Scientist: Which surface does this 69-residue minibinder cover on Nocardiopsis coenzyme PQQ synthesis protein D (PqqD)?

The target sequence: MTGFTPAPGVRYAGTDDGAMLLDLSAGKFFGLNPTAATMWRFLACGTSPEETALRLASDLGVSAEQLVEDVRSLTAALLDRGLLSEEVSAP

The starting binder: PSNYFVLFIIEPKEPAKSPKEMAERAKKQFENGEDFDEYISREDYERLKEPMLKLFDQLIEMLEKEEKQ

Predicted structure:
Amino acid sequence: MTGFTPAPGVRYAGTDDGAMLLDLSAGKFFGLNPTAATMWRFLACGTSPEETALRLASDLGVSAEQLVEDVRSLTAALLDRGLLSEEVSAP
Amino acid sequence: PSNYFVLFIIEPKEPAKSPKEMAERAKKQFENGEDFDEYISREDYERLKEPMLKLFDQLIEMLEKEEKQ
């Protein structure tokens, strides 16, 4: 089972109205709207992009198929920015 | 529009002596509407401004506590 985890050194603050990530090593702050913040919370706990989209589609009243593309896009951006790491089960 | 999420980046312009100071500078920079990722729309910035200022305050408090050991 492969999932994601926050990258080392990333700090998080969040409310119902959004979230912010701090990458201490890079000195960068990342702002997330409420939708992105919810996606981050699922992804950071190891939830797949597909399952994340399913859980959000009901809440947002949108197509899960369209939402999965958005979750995958956010996931890629977070990986590119070094905010998420892909977690693989250790032996 | 295909995206339901907003992700934007704030890089403090000036060096800081500590993570707390870095967060304070980033908050001021964001509050002034300057020198952040220029791809955030004005509408998104206006919607997010108050929530993000509160989150900066939470981060500053967290970092201050950590710096006290």

Colleague: It lies along an exposed strand edge, covering the adjoining sheet face and reaching the neighbouring helices. Every structure and outcome here comes from prediction rather than measurement.

Scientist: Each step mutates the current lead, the best binder so far. Does I10P/P51A/L55F hurt or help binding?

Colleague: It hurts predicted binding badly. Proline lacks an amide hydrogen, and binder position 10 loses its backbone hydrogen bond with target Phe29, a plausible cause. Binder Ala51 also loses touch with target Asp17, while the new phenylalanine still packs nearby.

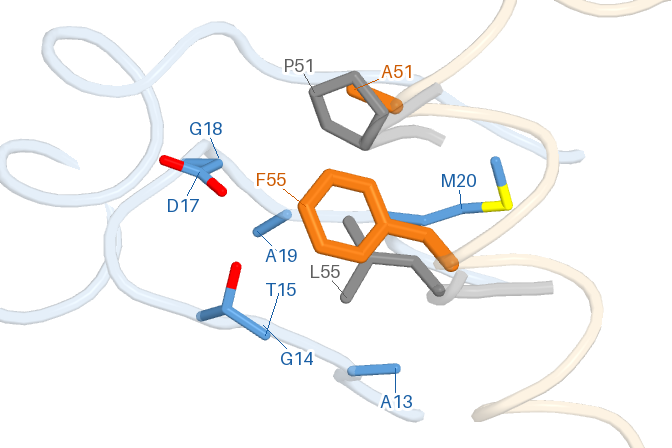
L55F and P51A near target Asp17 and Met20, with old side chains gray, new ones orange and target residues blue. In every panel, a dashed line is a polar contact in that particular model; some don't hold up in repeat predictions, and the text doesn't count them.

Scientist: Assess whether F5Y/I9E/L55H damages binding.

Colleague: It doesn't; predicted binding improves, and this becomes the current lead. Binder Tyr5 adds a hydrogen bond to target Ser73, and binder Glu9 a salt bridge to target Lys28. Binder His55 hydrogen-bonds to the target's Asp17 and Gly18 backbone. Each adds polar pairing while still packing, so none earns sole credit.

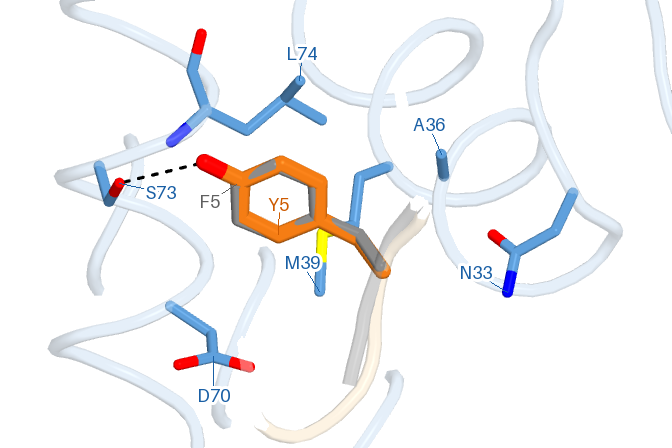
F5Y among target Ala36, Asp70, Ser73 and Leu74.

Scientist: Is binding worse or better with S2E/F56I?

Colleague: Worse, in the prediction. Binder Phe56 touches target Met20 and Phe29, whereas isoleucine reaches only the methionine, and binder Pro12 loses that same target ring. Binder position 2 hardly participates, so lost aromatic packing seems the likelier cause.

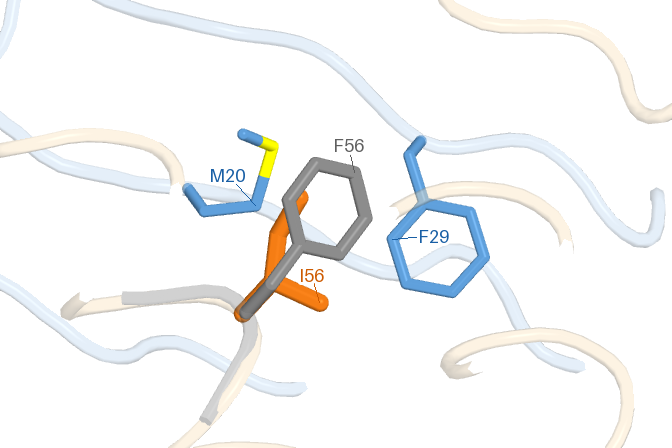
F56I beside target Met20 and Phe29.

Scientist: Is it correct that P1S/N3H outperforms the current lead?

Colleague: Yes, it is predicted to, and both mutations carry forward. Binder His3 hydrogen-bonds to target Asp70, which the asparagine merely rests against. That may explain the gain, since binder position 1 makes no lasting contact either way.

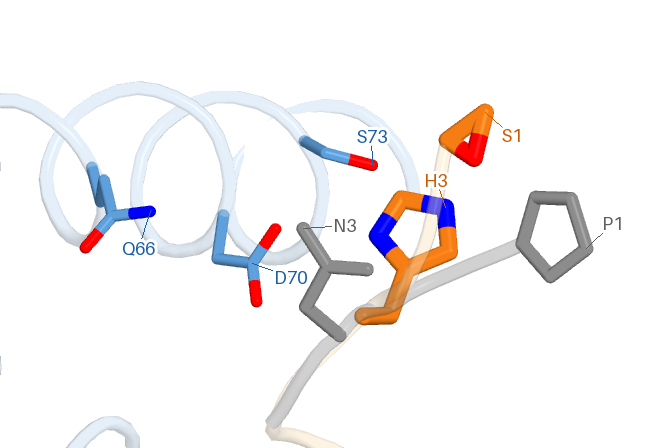
N3H and P1S with target Gln66, Asp70 and Ser73.

Scientist: How does E38K/M52S/Q58L affect recognition of the target?

Colleague: Modelled recognition improves, making this the current lead, though the contacts don't clearly say why. Binder Ser52 gives up most of methionine's packing, binder Lys38 has no stable partner, and binder Leu58 touches target Ala13 as glutamine does, perhaps suiting its methyl group better. Binder His55 trades its hydrogen bond with target Asp17 for one with target Thr15.

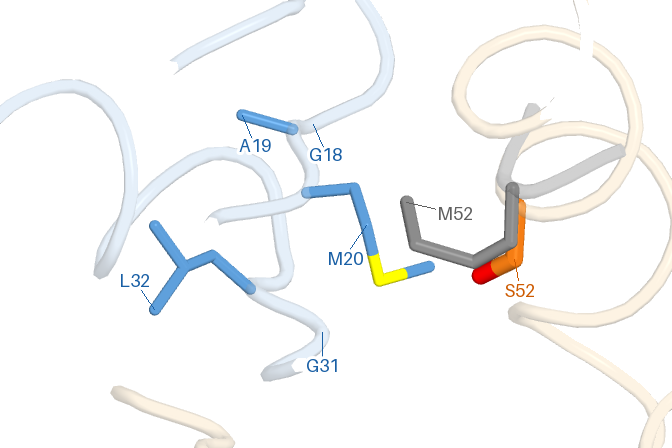
M52S near target Gly18, Ala19 and Met20.

Scientist: Does Y4T/Y5K/F56Y strengthen binding?

Colleague: No, predicted binding gets much weaker. Binder Thr4 loses the contacts with target Val62, Leu67 and Asp70, and binder Lys5 only grazes target Ala36 and Leu74, nonpolar partners ill suited to a charge. Binder Tyr56 keeps its packing, while neighbours of the mutated loop change partners, suggesting that the loop slips without its rings.

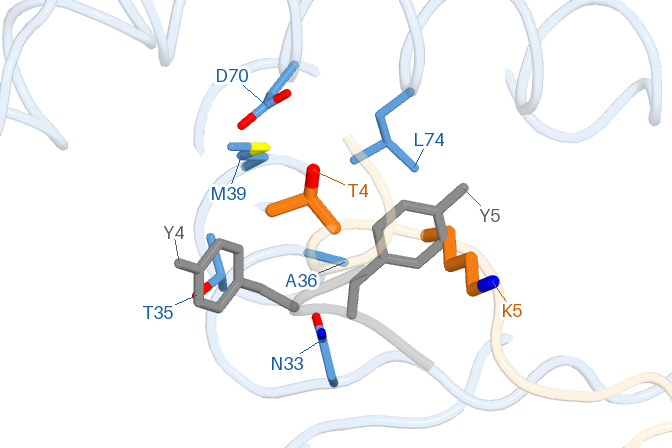
Y5K and Y4T near target Ala36, Met39 and Asp70, with the old binder laid onto the new pose.

Scientist: Say whether V6N/H55I hurts or helps.

Colleague: It hurts computed binding. Binder Asn6 gains a hydrogen bond to target Asn33, but binder Ile55 cannot reproduce histidine's bonds to target Thr15 and Gly18. Those losses may outweigh the gain.

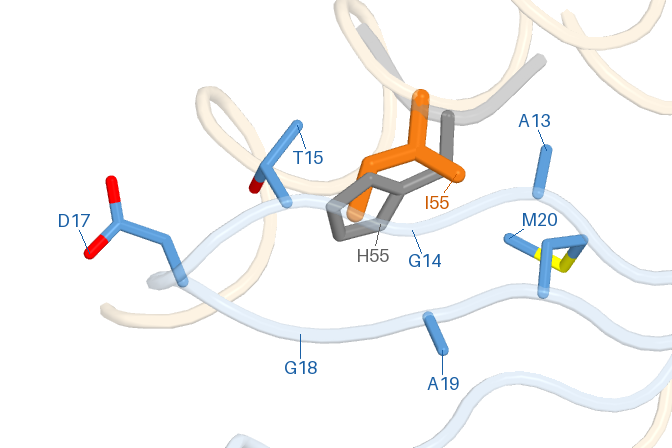
H55I beside target Thr15, Gly18 and Met20.

Scientist: Does Y5R/E9I/S52L damage binding?

Colleague: It does; predicted binding suffers greatly. Binder Arg5 leaves the tyrosine's site between the helices for target Asn33, and binder Tyr4 shifts onto target Ala36 and Met39, again suggesting slippage. Binder Ile9 forfeits the salt bridge to target Lys28, while binder Leu52 adds no real packing.

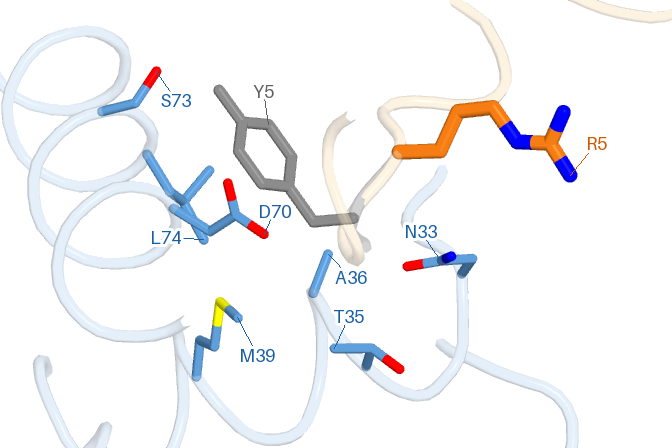
Y5R with target Asn33, Ala36, Ser73 and Leu74.

Scientist: Is binding worse or better with I10V/A23G/L63K?

Colleague: Far worse by prediction, with no reliable placement of the binder from which to read new contacts. In the current lead, binder Ile10 and Ala23 meet target Phe29, and binder Leu63 meets target Leu22. Glycine might loosen its helix and lysine might suit a nonpolar partner poorly, but that is conjecture.

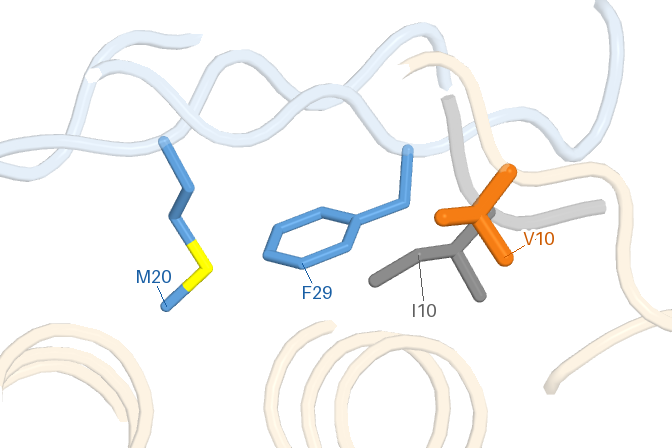
I10V with target Met20 and Phe29.

Scientist: Is it fair to say H3N/V6I/E9I outperforms the current lead?

Colleague: No, predicted performance is on par, so the lead stays. Binder Asn3 makes a backbone hydrogen bond to target Asp70, which histidine by now only brushes. Binder Ile6 preserves the bonds to target Asn33. Binder Ile9 loses the salt bridge but packs against target Phe30 and Arg81, so that bridge appears dispensable here.

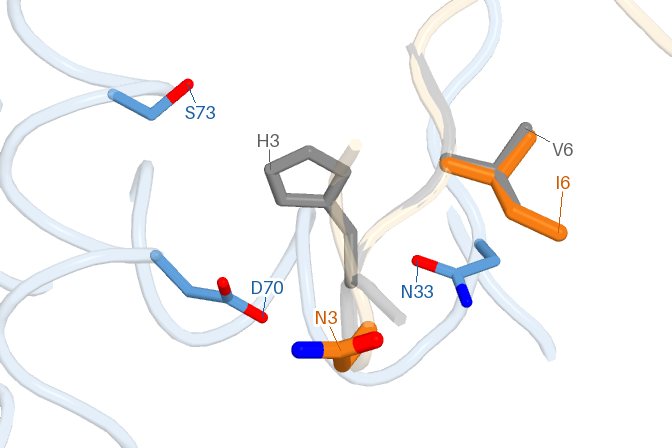
V6I and H3N with target Asn33, Asp70 and Ser73.

Scientist: Help me understand what Y5H/F56W does to recognition.

Colleague: Predicted recognition suffers. The smaller binder His5 retains target Ala36 and Leu74 but loses target Met39, Asp70 and Ser73. Binder Trp56 keeps phenylalanine's partners, so an underfilled helical site is a reasonable suspect.

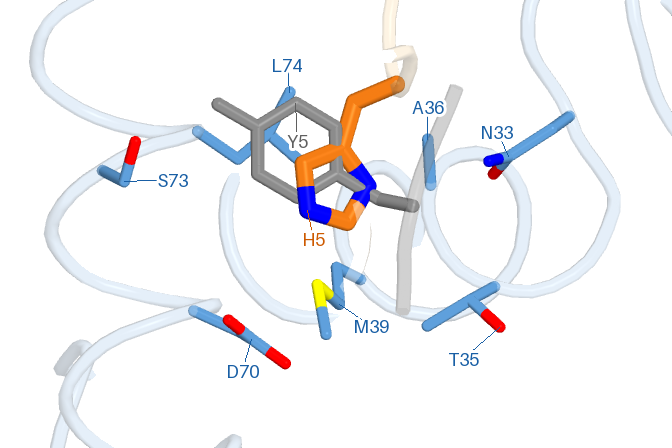
Y5H among target Ala36, Met39, Ser73 and Leu74.

Scientist: Does L7I/E9D/H55Y strengthen binding?

Colleague: No, modelled binding weakens. Binder Ile7 loses target Phe30, and the shorter binder Asp9 pairs with target Arg81 instead of Lys28. Binder Tyr55 keeps both of histidine's hydrogen bonds, so the cost may lie in the strand, though the larger ring isn't cleared.

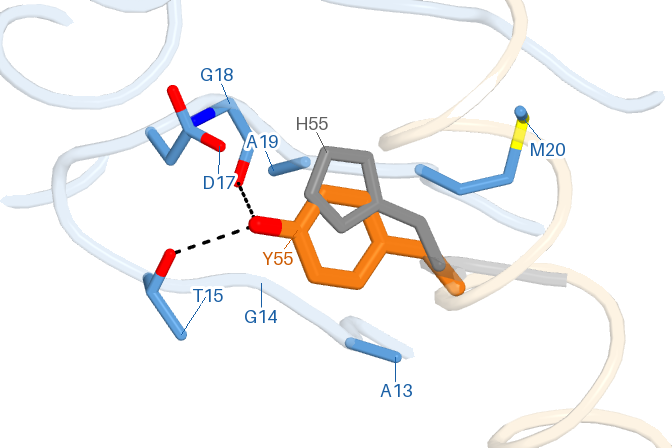
H55Y near target Thr15, Asp17 and Gly18.

Scientist: Does Y4E/A23L hurt or help?

Colleague: It is predicted to hurt. Binder Glu4 keeps a backbone bond to target Asn33 but loses tyrosine's contacts with target Val62, Leu67 and Asp70, and the two acids may repel. Binder Leu23 gains target Leu22 as binder Leu63 loses it, possibly through crowding.

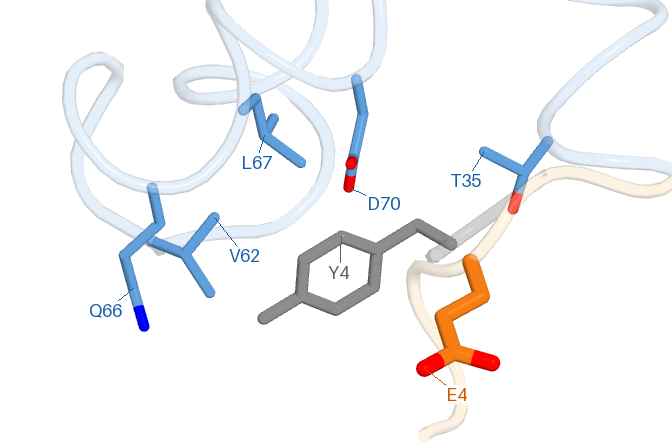
Y4E with target Val62, Leu67 and Asp70.

Scientist: Assess whether E9P/L58R/E66K damages binding.

Colleague: It does; computed binding suffers severely. Binder Pro9 loses target Lys28 and may distort the strand, while binder Arg58 leaves target Ala13. Binder Lys66 puts a positive charge beside target Arg11, replacing a salt bridge with likely repulsion. Any of these could contribute.

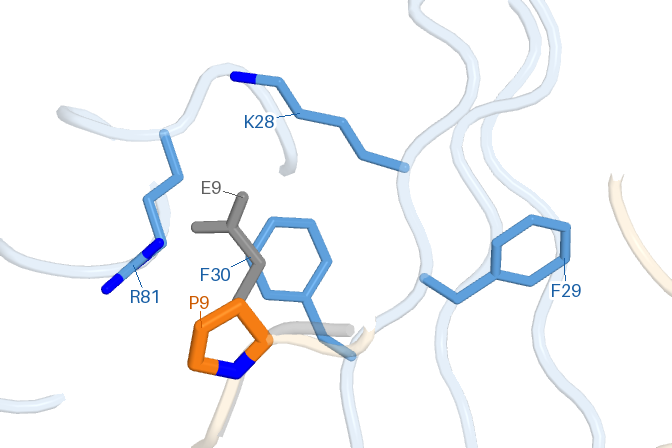
E9P beside target Lys28, Phe30 and Arg81.

Scientist: Is binding worse or better with F8L/L48M/L63M?

Colleague: Neither; it is predicted to be about the same, and the current lead stays. Binder Leu8 keeps the backbone bond to target Gly31, which needs no aromatic ring. The flexible methionines retain the leucines' partners, target Asn33 and Leu22, and reach further without evident net benefit.

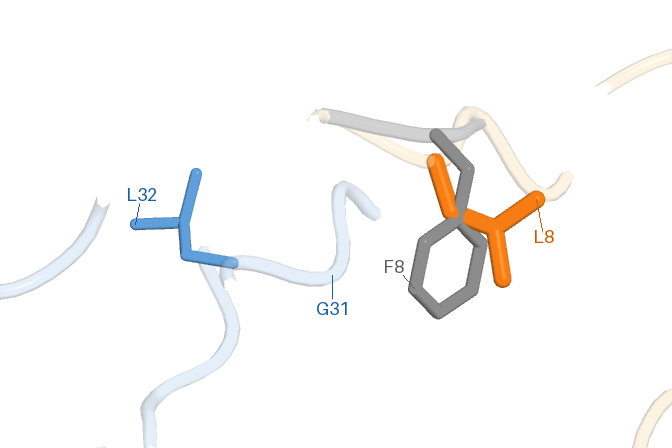
F8L beside target Gly31 and Leu32.

Scientist: Is it correct that L7Y/M22V outperforms the current lead?

Colleague: No, it falls far short in predicted binding. Binder Leu7 nestles among target Phe30, Leu32, Leu74 and Arg81. Tyrosine, perhaps too bulky there, instead lies along target Gly31 to Asn33, and the preceding binder loop loses hydrogen bonds. Binder Val22 also drops target Gly27.

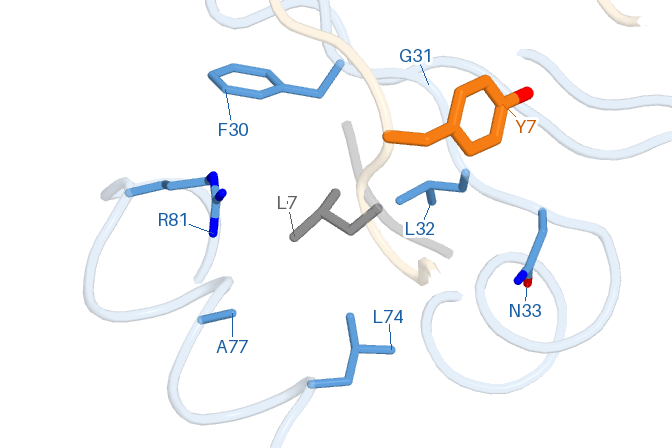
L7Y with target Phe30, Leu32, Leu74 and Arg81.

Scientist: I wonder how Y4G/V6G/H55L affects recognition.

Colleague: Predicted recognition suffers greatly. Binder Gly4 scarcely meets the target, and binder Gly6 keeps its backbone bonds to target Asn33 but loses its packing. The glycines probably loosen the loop too. Binder Leu55 packs like histidine without the hydrogen bonds.

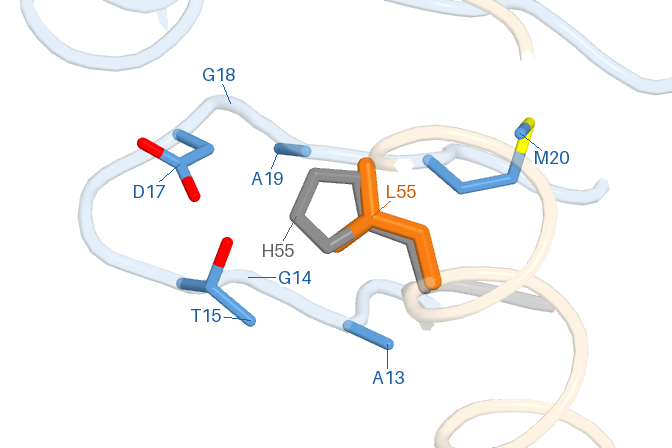
H55L near target Thr15, Gly18 and Met20.

Scientist: Which design is best overall?

Colleague: The one carrying P1S/N3H/F5Y/I9E/E38K/M52S/L55H/Q58L. It is predicted to bind far better than the start, with a confidently modelled interface.

Its sequence: SSHYYVLFEIEPKEPAKSPKEMAERAKKQFENGEDFDKYISREDYERLKEPSLKHFDLLIEMLEKEEKQ

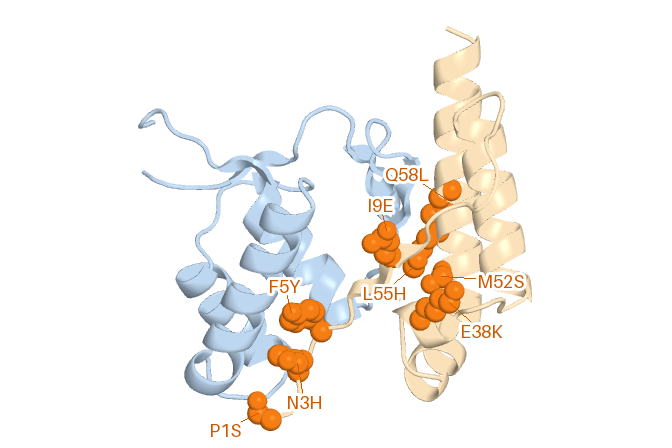
The final complex, with the target pale blue, the binder pale orange and side chains that differ from the start as orange spheres.

Scientist: What does this target want from a binder?

Colleague: Against the target's helices, the predictions favor tyrosines at binder positions 4 and 5 and leucine at 7. Binder positions 6, 8 and 10 supply backbone bonds to target Asn33, Gly31 and Phe29, with some freedom in the nonpolar side chains at 6 and 8. Over the sheet, the favored binder residues are Phe56 against target Met20 and Phe29, His55 bonding to target Thr15 and Gly18, and acidic Glu66 beside target Arg11.

Because the mutations come in groups, each preference is an inference. The predictions argue against prolines in the binder's strand, small or charged replacements for its loop tyrosines, a bulky ring at its position 7, and positive charge facing target Arg11.